Researcher: How does a small helical binder grip a surface where nonpolar side chains lie among glutamines and charged groups, which are costly to bury without a partner? That is the problem posed by Cx9C motif-containing protein 4 from Passeriformes.

The target sequence is: MSRKDPCQKQACEIQKCLQANNYVESKCEAALQEMRKCCARFTKGRSVCCSGFEREEMEREKAKLTSKGISPPPQ

The starting minibinder, 72 residues long, is: LSEATIYILIANMELQINQVDSYEEAIRIVRREIRFAEAARGRPGVEELLEALREMLEAVEELLEEEEAANN

This is the structural model for those sequences.
Amino acid sequence: MSRKDPCQKQACEIQKCLQANNYVESKCEAALQEMRKCCARFTKGRSVCCSGFEREEMEREKAKLTSKGISPPPQ
Amino acid sequence: LSEATIYILIANMELQINQVDSYEEAIRIVRREIRFAEAARGRPGVEELLEALREMLEAVEELLEEEEAANN
Repeated sequence: MSRKDPCQKQACEIQKCLQANNYVESKCEAALQEMRKCCARFTKGRSVCCSGFEREEMEREKAKLTSKGISPPPQ
Repeated sequence: LSEATIYILIANMELQINQVDSYEEAIRIVRREIRFAEAARGRPGVEELLEALREMLEAVEELLEEEEAANN
């Protein structure tokens, strides 16, 4: 089995998009979304490129809980 | 540029430099990314990206110089 990261292709698309758009992330949301889809398929450290999304995904889940009128307990 | 995106870029750079067979090629890859990031200085998160890229470049350049000294 290849040692390649399974989401490397998506990461390359993000890189190319940012290079073309002066690193303006909002112009590259489509590429970021494709990376999120890939990372959802290869959880549990299967892709080193996906570690950055673990943190962002947690914050998105928190926002969902808050918008439903349920406050998470402080920790 | 969010922290998540920076991690993705750095991980992709590491994958690229580990897939080439020479330190010279790895340096060219990292230097090219640095040139693009330098053109976007002032954007949020780009300074953090530059710091990480320059650190990576420095490590690979040291390896190339050691290899060239051993081969000369």

Modeller: All structures and effects on binding here are computed, not measured. The binder's first helix lies against target residues including Ala11, Gln15, Leu18 and Phe53, while its second reaches the target's Gln19 and Tyr23. Every swap is in the binder, and each mutant is compared with the parent, the best design so far. Swaps carry forward only when a mutant beats that parent.

Researcher: What happens with Ala4 to Leu and Ala37 to Ile?

Modeller: The pair is predicted to be neutral, so the parent stays. In the first helix, Leu4 keeps target Phe53 and trades Gly52 for Glu56. In the second, Ile37 meets target Tyr23 as alanine does. The extra bulk seems to fit without adding much.

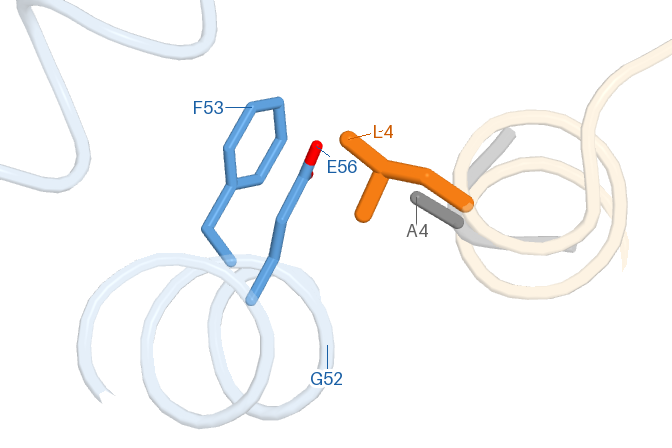
Ala4 to Leu near target Gly52, Phe53 and Glu56, with the old side chain gray, the new one orange and target residues blue. In every panel, a dashed line is a polar contact in that particular model; the text counts only contacts that most of the models share.

Researcher: And Leu1 to Gln, Tyr7 to Glu and Asn12 to Leu?

Modeller: This mutant is predicted to bind better and becomes the parent. Leu12 gives up asparagine's hydrogen bond to target Gln15 but lies against the target's Gln8, Ala11, Cys12 and Gln15. Glu7 adds a salt bridge to target Arg55, while Gln1 leaves target Leu18 and Tyr23. Broader nonpolar contact and charge pairing may both help.

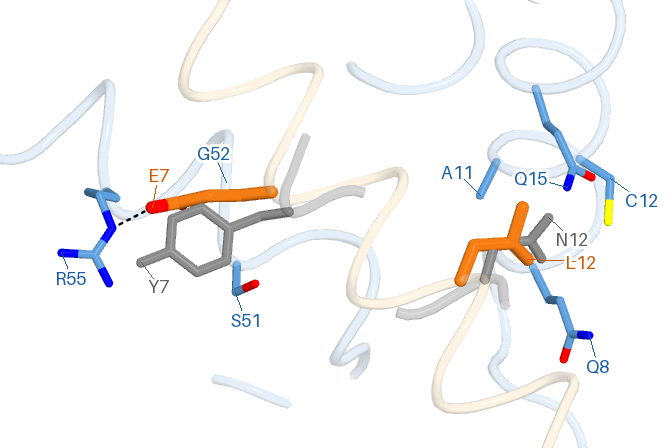
Asn12 to Leu and Tyr7 to Glu, with target Gln8, Ala11, Cys12, Gln15 and Arg55.

Researcher: What about Ile8 to Ser, Leu9 to Tyr and Leu15 to Ser, all in the first helix?

Modeller: They are predicted to be strongly deleterious. Ile8 touches target Ala11, Met35 and Phe53, whereas serine reaches only Phe53. Ser15 replaces packing against target Asp5, Gln8 and Val48 with a hydrogen bond to Gln8. Tyr9 adds hydrogen bonds to target Gln19 and Tyr23, but these apparently cannot repay the lost nonpolar contact.

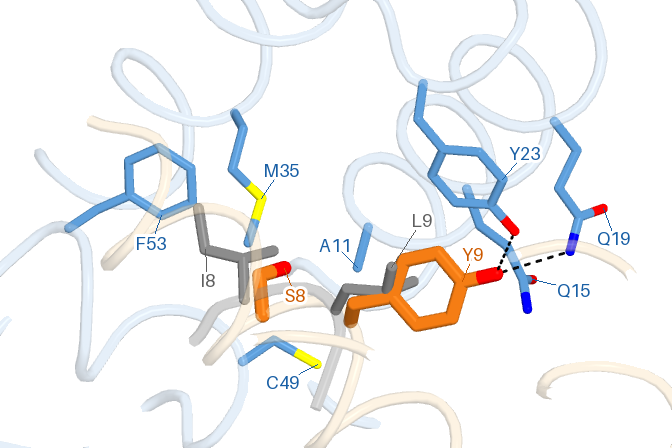
Leu9 to Tyr and Ile8 to Ser, with target Gln19, Tyr23, Met35 and Phe53.

Researcher: How about Thr5 to Val, Gln16 to Ser, Asn18 to Gln and Glu33 to Asn?

Modeller: The set is predicted to be beneficial and carries forward. Valine, shaped like threonine but lacking its hydroxyl, exchanges a hydrogen bond to target Glu25 for packing against Glu25 and Leu32, and binder Ser2 now bonds to that glutamate. Ser16 loses the bond to target Gln15, and position 18 stays off the interface. Asn33 keeps bonds to target Gln15 and Gln19, though not Tyr23. Valine's packing is one plausible source of the gain.

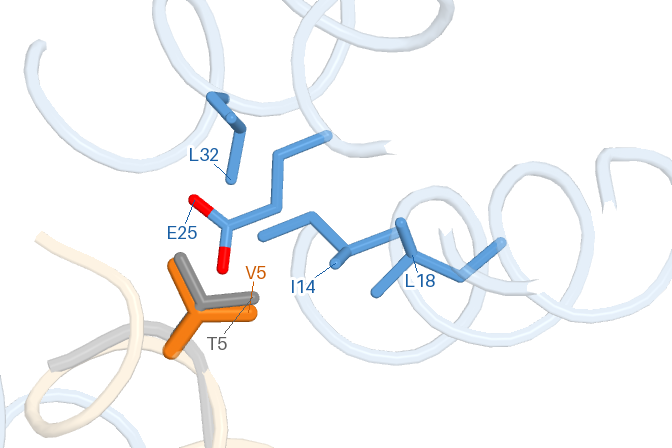
Thr5 to Val, with target Ile14, Leu18, Glu25 and Leu32.

Researcher: What of Gln1 to Phe, Glu3 to Thr, Glu7 to Tyr and Ala40 to Leu?

Modeller: That mutant comes out far behind in the prediction. Tyr7 forfeits the salt bridge to target Arg55 and the hydrogen bond to Ser51. Phe1 rests on target Leu18 and Tyr23, replacing glutamine's bonds to target Glu25 and Arg36 in this parent. Leu40 loses target Asn22, and position 3 makes no lasting contact. The lost polar links probably contribute.

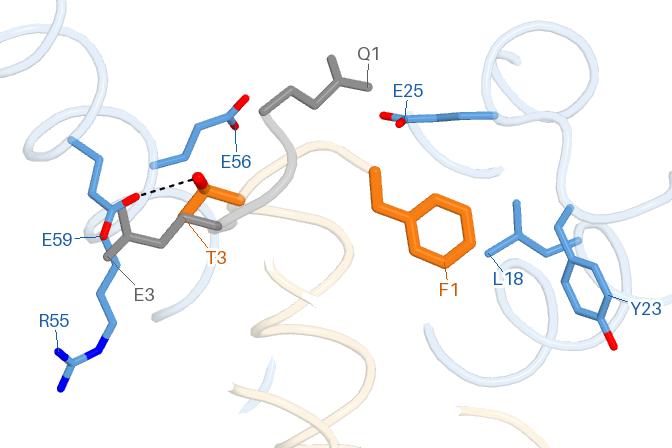
Gln1 to Phe and Glu3 to Thr, with the old binder overlaid on the new pose, near target Leu18, Tyr23 and Glu25.

Researcher: And Glu51 to Arg with Glu66 to Ala?

Modeller: These are predicted to be tolerated, with no gain, so the parent stands. Both sit in the third helix, and neither engages the target before or after, which likely explains why the change in charge matters so little.

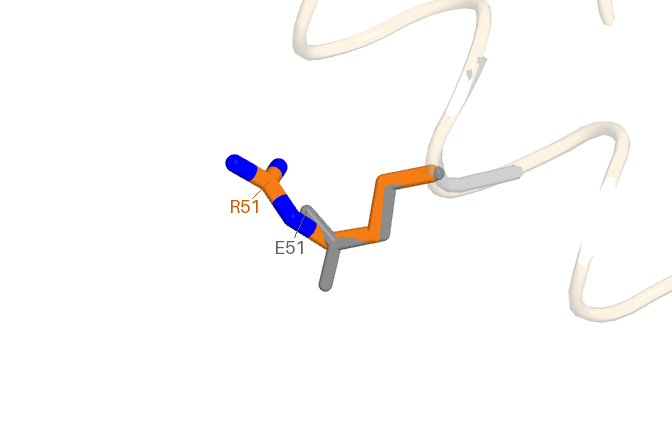
Glu51 to Arg, with no target residue near enough to show.

Researcher: What do Ala4 to Val, Phe36 to Leu and Ala37 to Leu do?

Modeller: They are predicted to impair binding. Val4 loses target Gly52, and nearby binder Glu7 loses target Ser51. Leu36 keeps target Gln19, and Leu37 gains contact with target Tyr23. Since leucine at position 4 is tolerated earlier, size alone seems an unlikely cause. Valine's weaker preference for helices or the missing ring at 36 may matter.

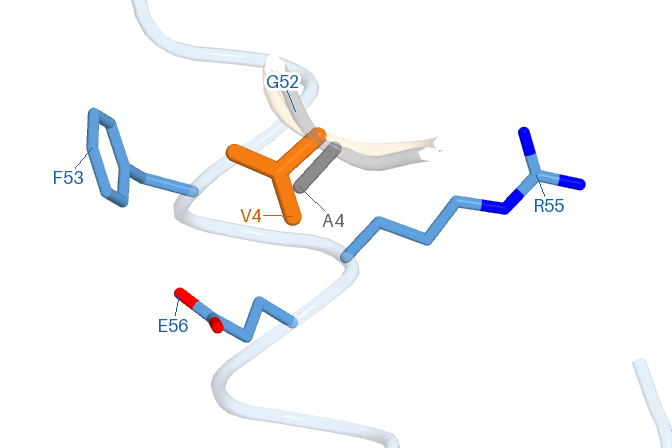
Ala4 to Val, with target Gly52, Phe53, Arg55 and Glu56.

Researcher: What about Ala11 to Arg and Glu24 to Arg?

Modeller: The pair is predicted to be advantageous, giving a new parent. Binder Ala11 only grazes the target, whereas Arg11 settles against target Val48, plausibly using the nonpolar stem of its long side chain. Position 24, in the second helix, has no stable target contact either way, though its charge reversal could contribute indirectly.

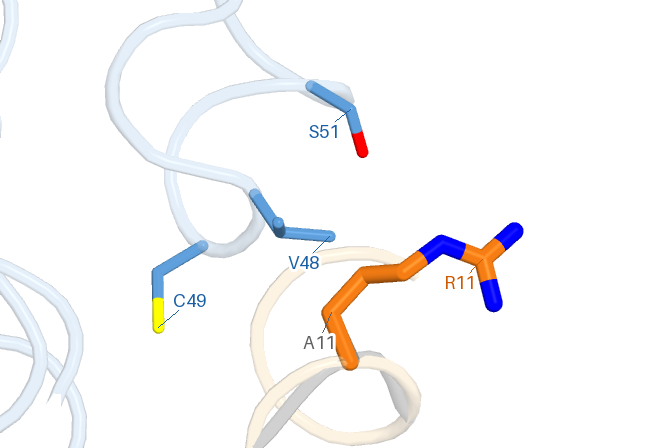
Binder Ala11 to Arg, with target Val48, Cys49 and Ser51.

Researcher: And Leu12 to Asn, Leu15 to His and Ala40 to Asn?

Modeller: This mutant is predicted to bind much worse. Asn12 regains its hydrogen bond to target Gln15 but packs only against Ala11 and Cys12. His15 bonds to target Gln8 and the backbone of target Arg3 and Asp5, while Asn40 keeps alanine's contacts. Polar groups must shed water to form such bonds, so these may be worth less than leucine's packing.

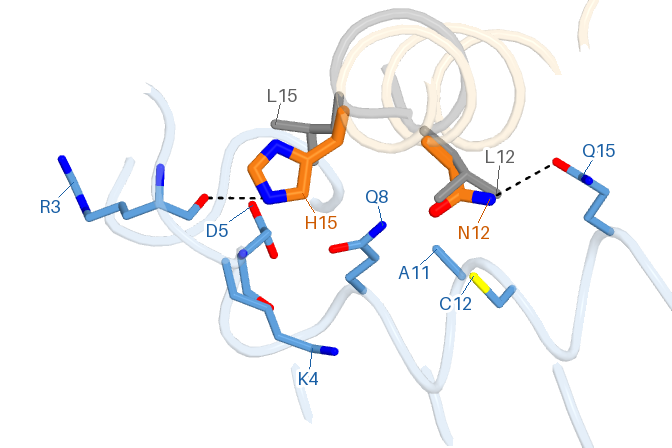
Leu12 to Asn and Leu15 to His, with target Arg3, Asp5, Gln8 and Gln15.

Researcher: How do Leu9 to Arg, Arg11 to Leu, Ala37 to Leu and Arg43 to Tyr fare?

Modeller: They are predicted to be severely damaging. The binder cannot be placed reliably on the target, so there are no new contacts to interpret. Leu9 normally sits against target Gln15 and Leu18, and burying a charge there could be costly, but that is conjecture.

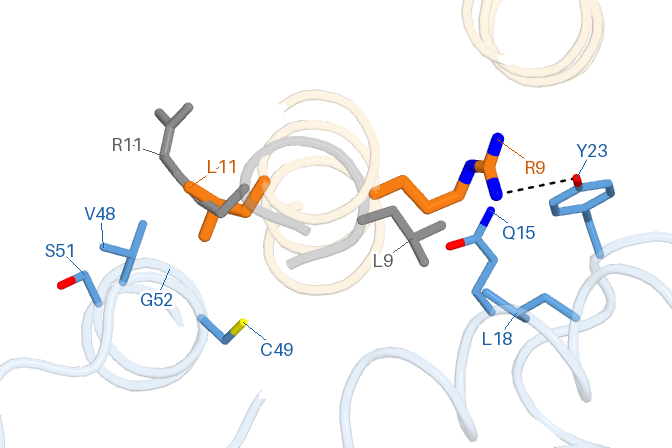
Leu9 to Arg and Arg11 to Leu, with target Gln15, Leu18 and Val48.

Researcher: What about Arg11 to Gly with Leu15 to Asn?

Modeller: These are predicted to impair binding sharply. Gly11 hardly reaches target Val48, and Asn15 replaces packing against target Asp5 and Gln8 with a hydrogen bond to Asp5. Binder Glu7 also loses target Ser51. Besides thinning the interface, glycine's flexibility may loosen the first helix.

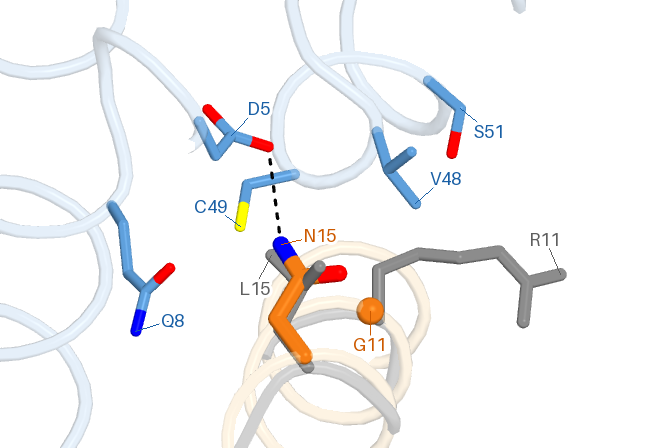
Leu15 to Asn and Arg11 to Gly, with target Asp5, Gln8 and Val48.

Researcher: And Glu3 to Arg, Val5 to Ile, Arg11 to Gln and Phe36 to Met?

Modeller: The mutant comes out behind in the prediction. Ile5 still meets target Glu25 and Leu32, Gln11 target Val48, and Met36 target Gln19, while position 3 remains unengaged. With the partners unchanged, the contacts do not explain the drop.

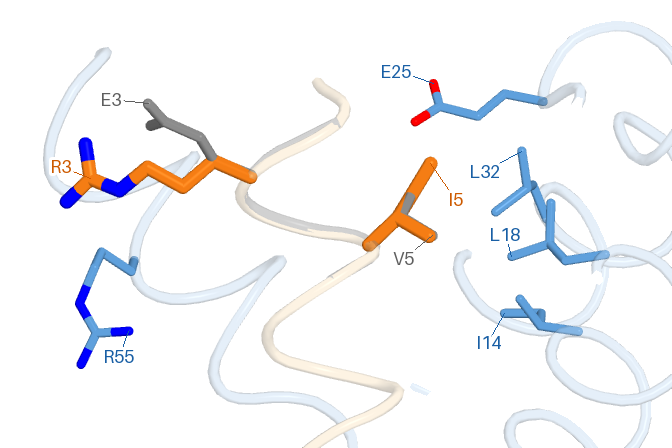
Val5 to Ile and Glu3 to Arg, with target Glu25, Leu32 and Arg55.

Researcher: What happens with Leu9 to Met and Val46 to Glu?

Modeller: The pair is predicted to be deleterious. Met9 keeps target Gln15 and Leu18 and adds Ile14, but binder Ile8 loses target Ala11. In the third helix, Glu46 puts a charge against target Tyr23 where valine offers a nonpolar surface. Either swap could be responsible.

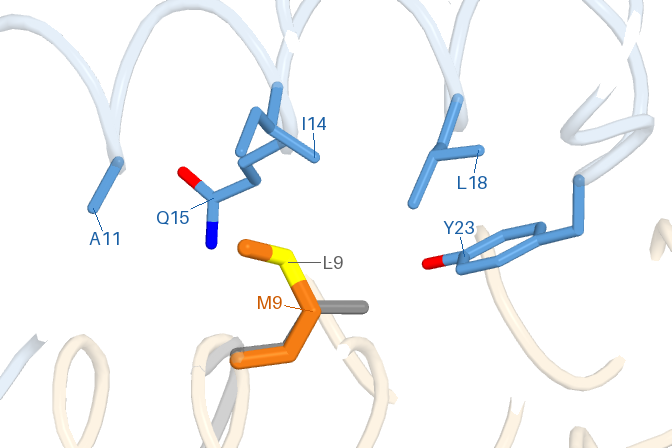
Leu9 to Met, with target Ala11, Ile14, Gln15 and Leu18.

Researcher: What of Leu12 to Lys, Ala37 to Asp and Arg43 to Pro?

Modeller: This mutant is predicted to bind far worse. Lys12 hydrogen-bonds to target Gln15 but loses Gln8. Asp37 bonds to target Tyr23, which Pro43 also touches from its loop, while binder Leu9 loses target Leu18. Two new charges at the interface, neither in a salt bridge, probably cost more than their hydrogen bonds return.

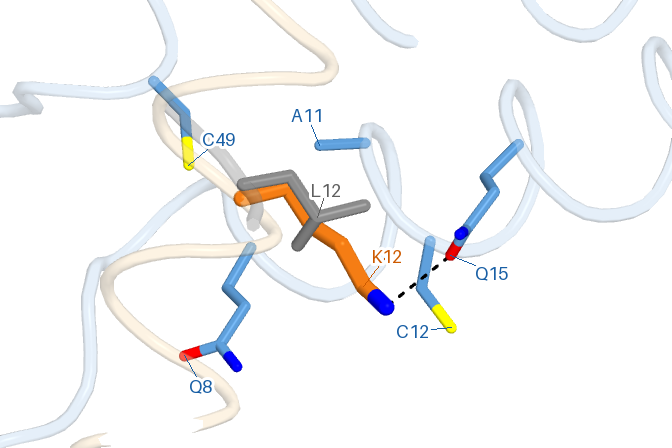
Leu12 to Lys, with target Gln8, Ala11, Cys12 and Gln15.

Researcher: And Arg11 to Leu, Leu12 to His, Leu15 to Asn and Ala37 to Leu?

Modeller: Together they are predicted to be highly damaging. Leu11 touches target Val48 and Cys49, and Leu37 meets target Tyr23. His12 hydrogen-bonds to target Gln8 and Gln15, while Asn15 bonds to target Gln8 and loses Asp5. Again, polar side chains seem poor substitutes for the two leucines, even when they find partners.

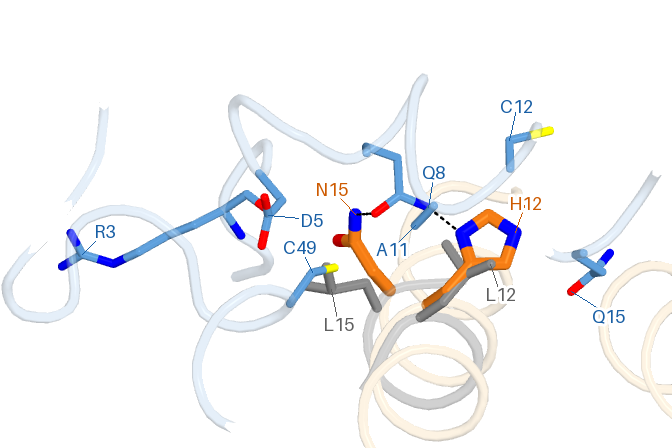
Leu12 to His and Leu15 to Asn, with target Asp5, Gln8, Cys12 and Gln15.

Researcher: How about Ala4 to Tyr with Arg43 to Leu?

Modeller: The pair comes out far behind in the prediction. Tyr4 gains a hydrogen bond to target Arg36 but loses Gly52, and binder Glu7 stops packing against target Ser51. Position 43 only skims the target in either form. The ring may be too bulky where alanine lets the helices approach closely.

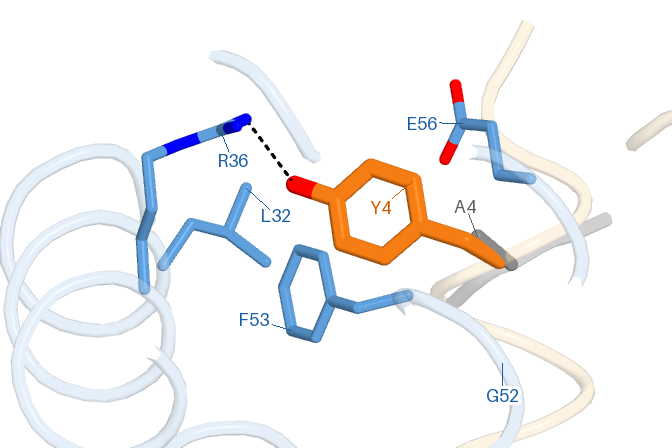
Ala4 to Tyr, with target Arg36, Gly52, Phe53 and Glu56.

Researcher: What do Gln1 to Asn and Arg43 to Tyr do?

Modeller: They are predicted to impair binding. Both loop positions start with only glancing contact. Asn1 makes a backbone hydrogen bond to target Glu56, and Tyr43 lies along target Tyr23, Val24 and Glu25, bonding to the glutamate. Binder Ser2 loses its own bond there, so tyrosine may simply displace an existing partner.

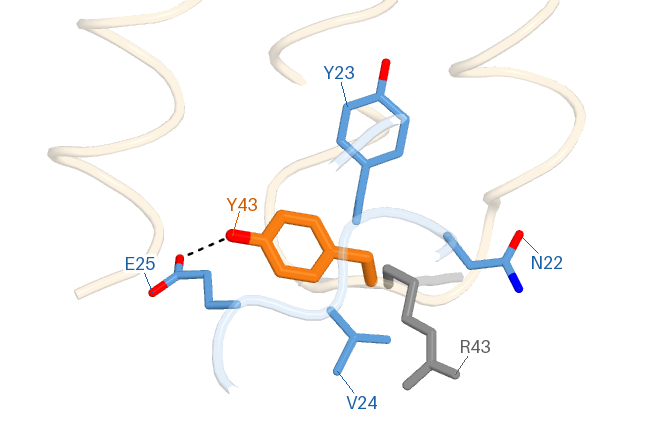
Arg43 to Tyr, with target Asn22, Tyr23, Val24 and Glu25.

Researcher: And Gln1 to Met, Leu12 to Glu and Arg43 to Lys?

Modeller: This mutant is predicted to bind worse. Glu12 retains target Ala11 and Cys12 but loses Gln8 and Gln15. Met1 picks up target Tyr23, and Lys43 stays marginal. A carboxylate probably suits leucine's largely nonpolar seat poorly.

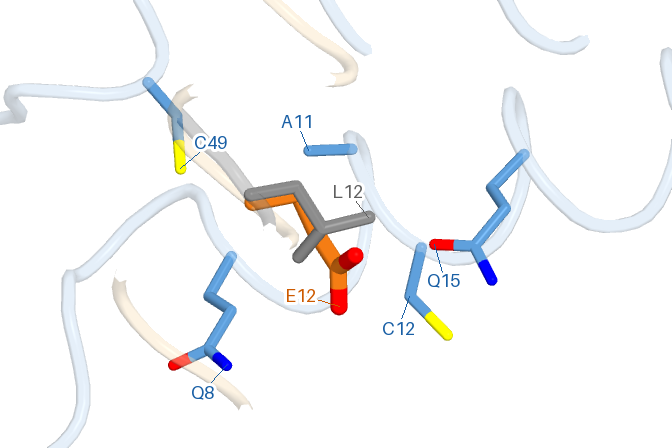
Leu12 to Glu, with target Gln8, Ala11, Cys12 and Gln15.

Researcher: Which design is best overall?

Modeller: It is the parent that introduces Arg11 and Arg24, also carrying Gln1, Val5, Glu7, Leu12, Ser16, Gln18 and Asn33. It is predicted to bind far better than the starting design, and its interface is modelled with confidence.

Its sequence is: QSEAVIEILIRLMELSIQQVDSYREAIRIVRRNIRFAEAARGRPGVEELLEALREMLEAVEELLEEEEAANN

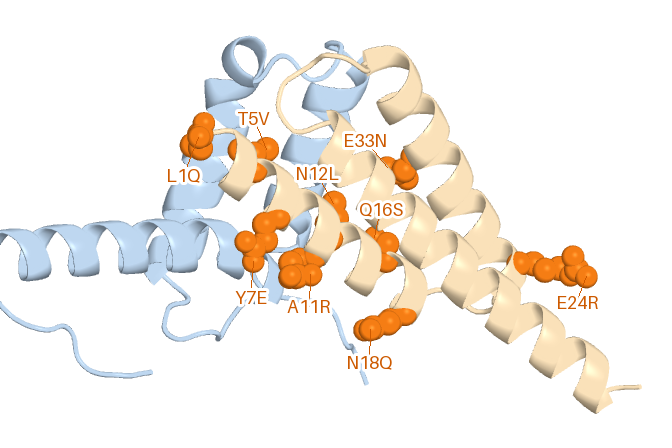
The whole final complex, with the target pale blue, the binder pale orange and side chains that differ from the start as orange spheres.

Researcher: So what does this target want from a binder?

Modeller: Every mutant combines swaps, so preferences at single positions are inferences. The predictions favor a nonpolar face on the first helix: Val5 against target Leu32, Ile8 against target Met35 and Phe53, Leu9 against target Leu18, Leu12 against target Ala11 and Cys12, and Leu15 against target Asp5 and Gln8. Beside that face, they favor a compact Ala4, though leucine is tolerated, an acidic Glu7 for target Arg55, and a long Arg11 over target Val48.

Hydrogen bonds run from binder Ser2 to target Glu25, binder Gln19 to target Gln8, and binder Asn33 to target Gln15 and Gln19. Binder Phe36 covers target Gln19, while the binder's nonpolar Ala40, Val46 and Leu49 surround target Tyr23.

The predictions disfavor polar or charged replacements at binder positions 8, 9, 12 and 15, a large ring at 4, glycine at 11 and loss of the acid at 7. Above all, they favor keeping the central nonpolar packing over exchanging it for extra hydrogen bonds.